Side-chain replacements in a minibinder against a Vibrio helicase

The target was a superfamily II DNA and RNA helicase from Vibrio, possibly a single domain of it.

Target sequence: MFHLHTTNRLAVTHHHWAHQSESIKRLAGLSDQKQWILFTAECPRPSLDIFSSYNVNCGNMIHLKPSKTLCERAIVEKAIKSRNASAIVASNKISTFDQKVLSDLAAEYGCQVIFIEKGHMHYH

Starting binder sequence: SKDYAERFLKFLLALYPSAKKPAEGIAKRVKSGNFEFKSMLKEIISFLEKHAGVKLDLPLVNLN

Backbone model:
């Protein structure tokens, strides 16, 4: 296993988001609402300069740190059911089966869930 | 500012319901609107670390 620690963490996270323009564009429309955009701990930290360049309202963005009590799937489910988020960005470490379940749940509760196909680019 | 802090606390308590009962005091302060905005956000984050065992970054919000 190797790390990208020879590159500062801001540069690594900036690189990940620079390749996610379609996902960031989708968030811009959703960020105009008075609801949160949640990023799970498994996602790279959102780069303010990149998201702002796509006119995302970054004041509604929350990036969680790891929970010792809840897995990523459980956090996403709770955020959906809270009706307090317009969008939830999560990692694709969540199984494809659970991604389908969570997407159907999000539609029921009036929010969108985005699974980052490459949002976790640190080597193990 | 008051609306933001209320929305922030409401969301976090929905994620971590074990903190709802201990949150009654801070929730009343947030609802009152009598607080320094950046200081209140830090206080909410510290409260959640203490009562729910989770760590949060300060939200990506323009405080100026």
């Amino acid at each position: 296993m190797f790390h990208l620690h020879t590159t500062n963490r801001l540069a690594v996270t900036h690189h990940h988001w620079a390749h996610q323009s379609e996902s960031i564009k989708r968030l811009a429309g959703l960020s105009d609402q008075k609801q949160w955009i949640l990023f799970t701990a498994e996602c790279p930290r959102p780069s303010l300069d990149i998201f702002s360049s796509y006119n995302v309202n970054c004041g509604n963005m929350i990036h969680l740190k790891p929970s010792k009590t809840l897995c990523e799937r459980a956090i996403v489910e709770k955020a959906i059911k809270s009706r307090n988020a317009s969008a939830i960005v999560a990692s694709n470490k969540i199984s494809t089966f659970d991604q389908k379940v969570l997407s159907d749940l999000a539609a029921e509760y009036g929010c969108q869930v985005i699974f980052i196909e490459k949002g976790h680019m640190h080597y193990h | 500012s008051k609306d933001y802090a209320e929305r922030f606390l409401k969301f976090l308590l929905a994620l971590y319901p074990s903190a709802k009962k201990p949150a009654e005091g801070i929730a009343k302060r947030v609802k009152s609107g009598n607080f320094e905005f950046k200081s209140m956000l830090k206080e909410i984050i510290s409260f959640l670390e203490k009562h729910a065992g989770v760590k949060l970054d300060l939200p990506l919000v323009n405080l100026n």

Every structure and outcome here was a computed prediction, not a laboratory measurement.

The first trial made R7K/F8D in the first helix of the starting binder, the initial template. R7 had touched target K34, W36 and N60, and F8 had rested on target W36 and I62. With these replacements, predicted affinity fell sharply. The variant could not be placed reliably, plausibly because aspartate brought a charge to a hydrophobic surface, although the lysine may have contributed.

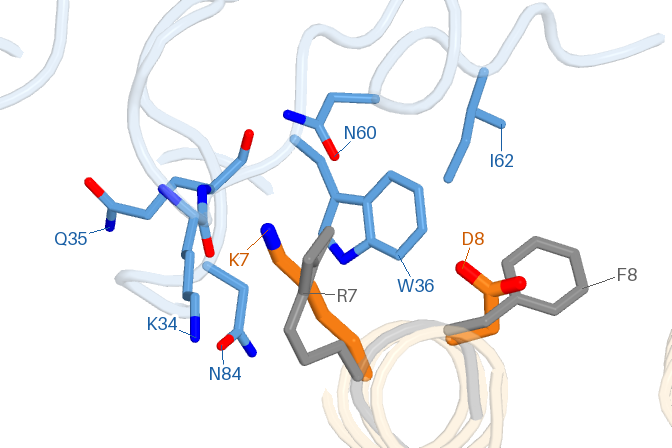
R7K/F8D laid onto the template's pose near target K34, W36 and I62, with old side chains gray, new ones orange and target residues blue. Dashes in these pictures mark polar contacts in a single prediction; only those that persist from model to model count as bonds in the text.

K10Y/F11T altered the same helix. K10 had grazed target N84, while F11 had lain against target W36, L38, I62, A79 and N84. Compared with the template, the variant was predicted to bind more weakly. Its position was uncertain. Small, polar threonine probably could not cover the same surface as phenylalanine, but neither replacement was tested alone.

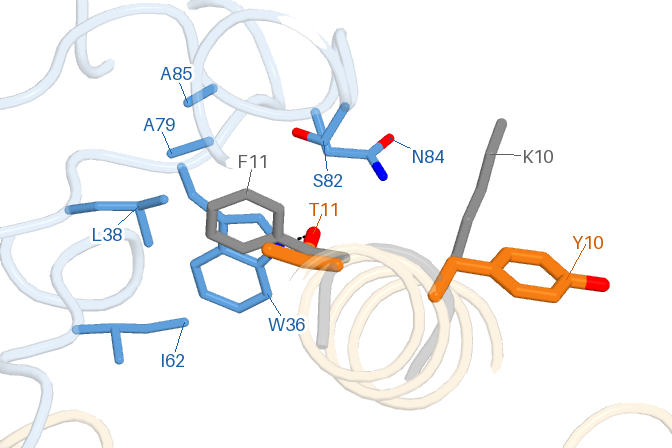
K10Y/F11T with target W36, L38, I62, A79 and N84.

L60Y changed a binder loop residue that had leaned on target P46 and M61. The modelled interface was far better than the template's, and the variant became the template. Y60 lay against target C58 and G59, and binder L56 and L58 gained contact with target I62, though binder D57 lost its salt bridge to target K65. Removing the leucine may have let the loop and adjoining strand settle more favorably.

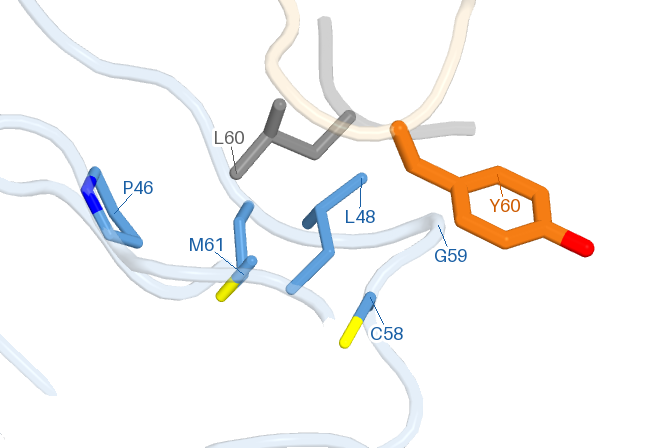
L60Y with target P46, C58, G59 and M61.

F8W enlarged the binder ring that sat on target W36 and I62. It appeared to impair predicted binding severely. Tryptophan also reached target L38 and N84, but the binder shifted, and its Y4 and R7 lost hydrogen bonds to the target backbone. The larger ring probably fitted only by displacing the helix, a cost that new contacts did not repay.

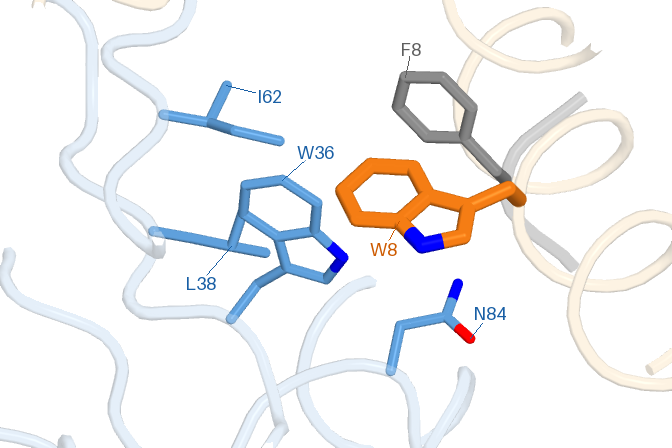
F8W with target W36, L38, I62 and N84, the old binder laid onto the new pose.

F8Y/L56Y put tyrosine at that helix position and in the binder's strand, where L56 had touched target I62 and L64. The computed verdict was a large impairment. No dependable binding arrangement emerged. Either tyrosine might have crowded the surface around target I62 or buried a hydroxyl without a partner.

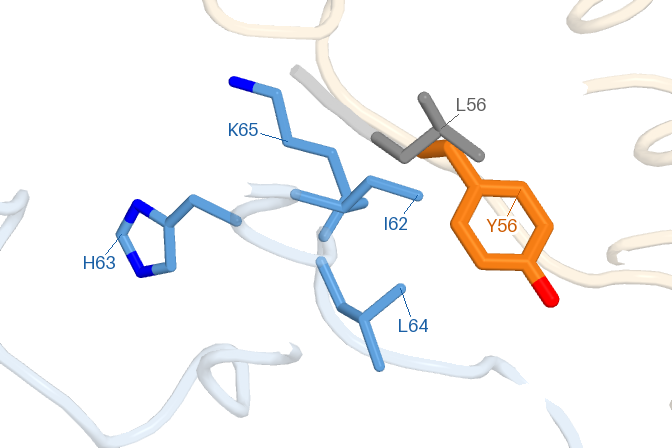
L56Y with target I62, H63, L64 and K65.

L56I/D57E changed that leucine and its strand neighbor D57, which had formed a salt bridge with target R45 and a backbone hydrogen bond with target H63. Predicted affinity climbed, and both replacements entered the template. I56 only brushed target I62, H63 and L64, while E57 kept the backbone bond and formed a salt bridge with target K65. Isoleucine's preference for strands may have helped, though its effect was not separated from the glutamate's.

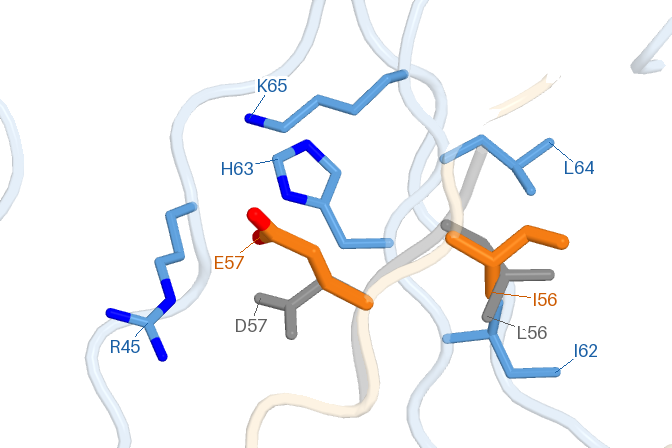
L56I/D57E with target R45, I62, H63, L64 and K65.

F8L/R29K exchanged the ring on target W36 and I62 for leucine and altered a second-helix residue with no persistent target contact. Against the template, this variant was expected to bind more weakly. L8 touched the same two residues, and K29 also lacked a steady partner. Leucine probably matched this surface less closely than a flat phenyl ring, although an effect of R29K could not be excluded.

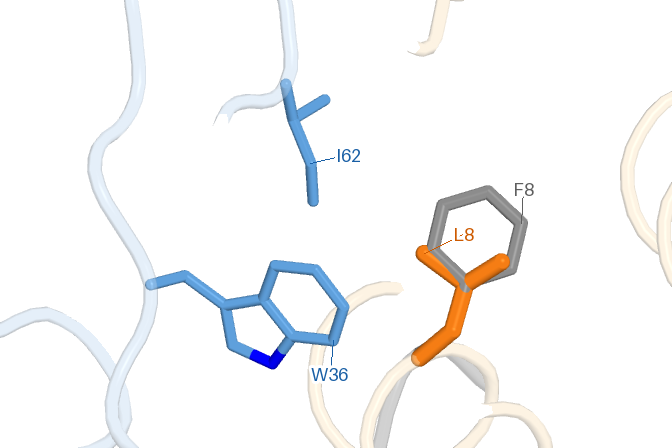
F8L with target W36 and I62.

R7W/K55W replaced two basic binder residues. R7 had hydrogen-bonded to target K34 and W36, and K55, in the strand, had paired backbone to backbone with target K65. The modelled interface was far worse than the template's. W55 kept that pairing, whereas W7 lay against target K34, Q35, W36 and N60 without the hydrogen bonds. Binder F11 also lost contact with target A79, S82 and A85, suggesting that the helix sat less well.

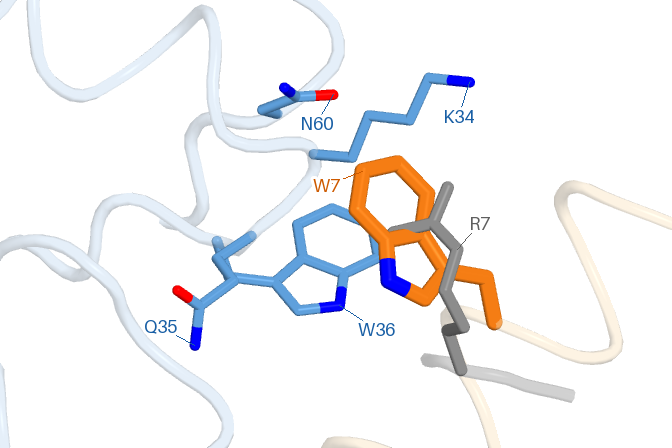
R7W with target K34, Q35, W36 and N60.

Y60G removed the loop side chain that had rested on target C58 and G59. It appeared to improve predicted binding and was carried into the template. G60 only skimmed target L48, C58 and G59, but binder P59 gained contact with target H63. Since both tyrosine and glycine outperformed leucine, the path of the loop probably mattered more than side-chain packing here, and flexible glycine may have eased that path.

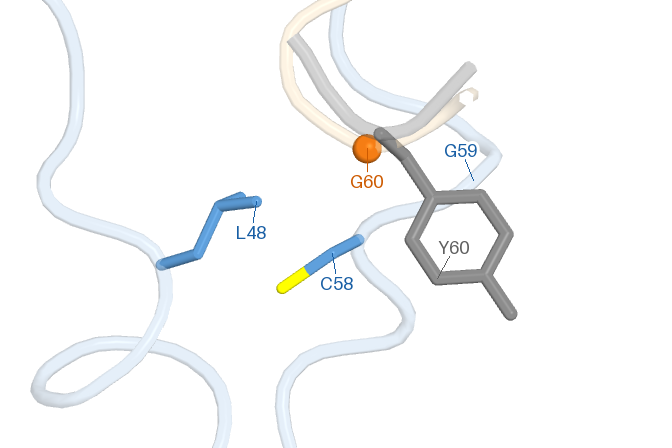
Y60G with target L48, C58 and G59.

E57I removed a charge from the binder's strand. In this template, E57 had a salt bridge to target R45, a backbone bond to target H63 and contact with target K65. The computed verdict was essentially no change, so glutamate stayed. I57 lost the salt bridge but kept the backbone bond and lay against target H63 and K65, suggesting that strand pairing mattered more than charge.

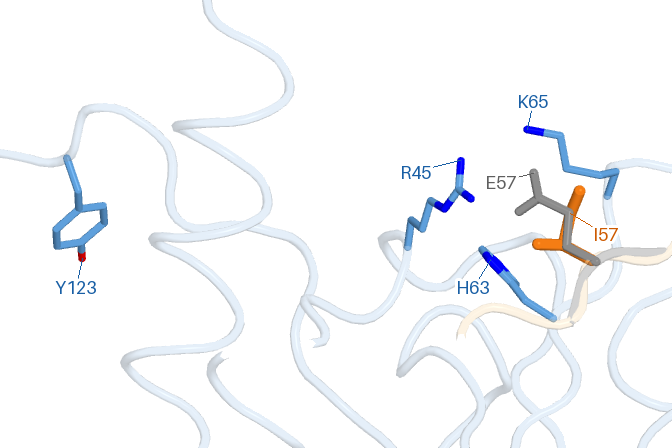
E57I with target R45, H63 and K65.

P59I replaced the loop proline that had nestled against target P46, M61, I62 and H63. Predicted affinity was roughly preserved, and the template kept its proline. I59 traded target I62 for R45 and made a backbone hydrogen bond with target M61. Unlike proline, isoleucine has an amide hydrogen to donate, and the added bond may have offset lost rigidity.

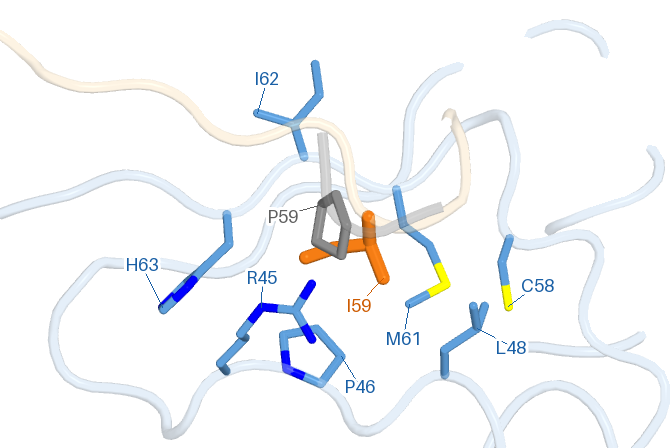
P59I with target R45, P46, M61, I62 and H63.

R7W/P59L changed the same proline along with the helix arginine that bonded to target K34 and W36. Relative to the template, the variant was predicted to bind far more weakly. L59 made the same contacts as the tolerated I59, while W7 again lacked arginine's hydrogen bonds. R7W, shared by two large losses, was the likelier cause, though it was never tested alone.

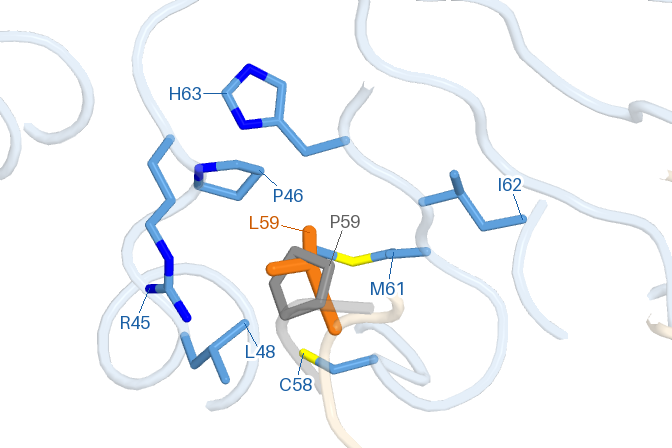
P59L with target R45, P46, M61 and H63.

A52G/K55I altered a third-helix alanine that had grazed target T69 and the strand lysine paired with target K65. The modelled interface was worse than the template's. G52 had no lasting target contact, and I55 kept the pairing. These small differences did not explain the result, although glycine can destabilize a helix.

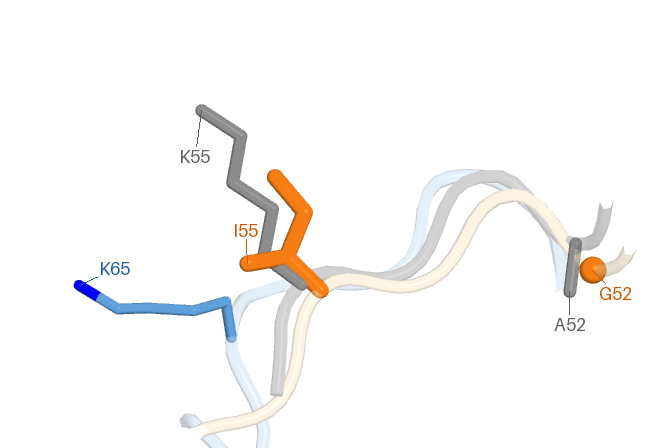
A52G/K55I with target K65.

A52E/E57D put a charge at that position near target T69 and shortened the glutamate that met target R45, H63 and K65. The pair appeared to have little effect on predicted binding and was not kept. E52 found no steady partner, while D57 retained the salt bridge to target R45 and the backbone bond to target H63. Side-chain length at binder position 57 thus seemed unimportant, hinting that L56I had driven the earlier gain.

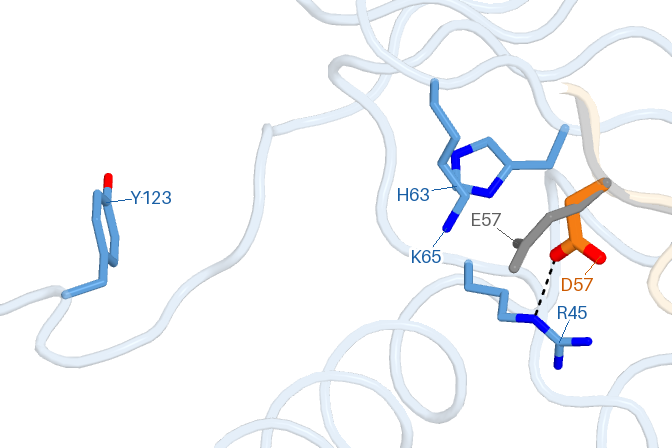
E57D with target R45, H63 and K65.

K10T shortened a first-helix residue that had only brushed target N84. The computed verdict was no appreciable change, and lysine stayed. T10 made the same glancing contact, as might be expected of a tolerant position at the rim of the interface.

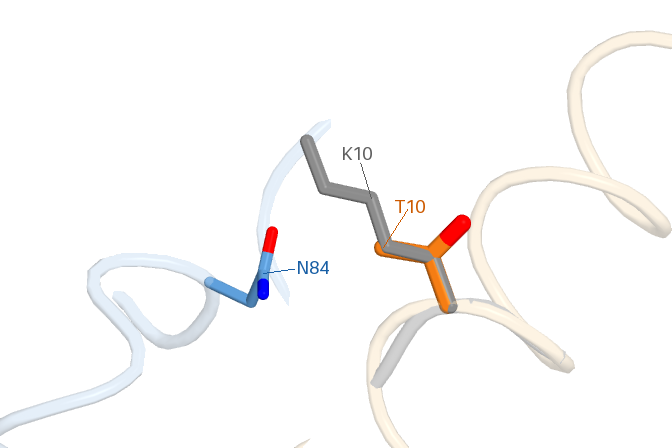
K10T with target N84.

K55E reversed the charge of the strand residue lying against target K65. Predicted affinity held about level, and the template was unchanged. E55 kept both the packing and the backbone bond but formed no salt bridge, which may explain why an opposite charge brought no benefit.

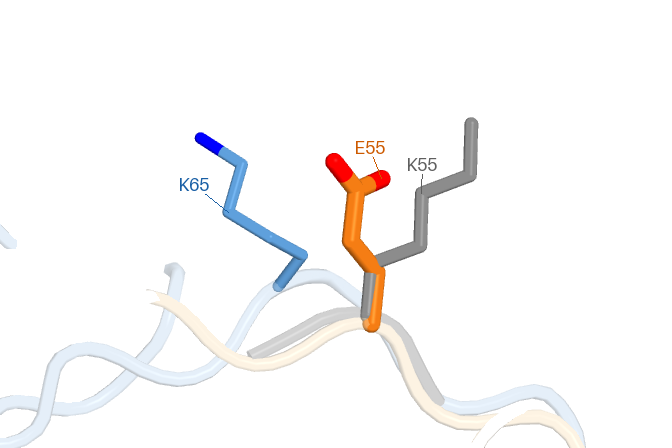
K55E with target K65.

The best design carried L56I/D57E/L60G relative to the starting binder and was predicted to bind far better than it.

Final binder sequence: SKDYAERFLKFLLALYPSAKKPAEGIAKRVKSGNFEFKSMLKEIISFLEKHAGVKIELPGVNLN

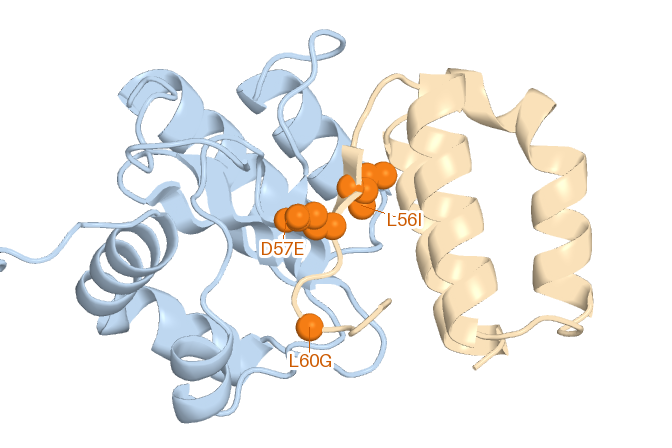
The final complex, with the target pale blue, the binder pale orange and the side chains that differ from the start as orange spheres.

The predictions favored a binder helix covering the hydrophobic surface around target W36, L38 and I62. Binder F8 and F11 formed its center, with L15 and Y16 extending to target I75. At its edge, binder Y4 and R7 hydrogen-bonded to the target backbone, and D3 formed a salt bridge with target K34. Every variant that altered R7, F8 or F11 fared worse, although only F8W was tested alone. The favored choices were therefore arginine at 7 and phenylalanine at 8 and 11, avoiding tryptophan at 7 or 8 and smaller or more polar substitutes for either ring.

The predictions also favored a binder strand whose positions 55 and 57 paired through the backbone with target K65 and H63. Charge mattered little at either, though variants with tryptophan or isoleucine at 55 fared worse alongside other replacements. Between them, an aliphatic residue at 56, isoleucine in the best design, was a safer choice than tyrosine. In the following loop, proline or isoleucine at 59 served to cover target P46, M61 and H63, and position 60 did best with glycine, less well with tyrosine and worst with leucine.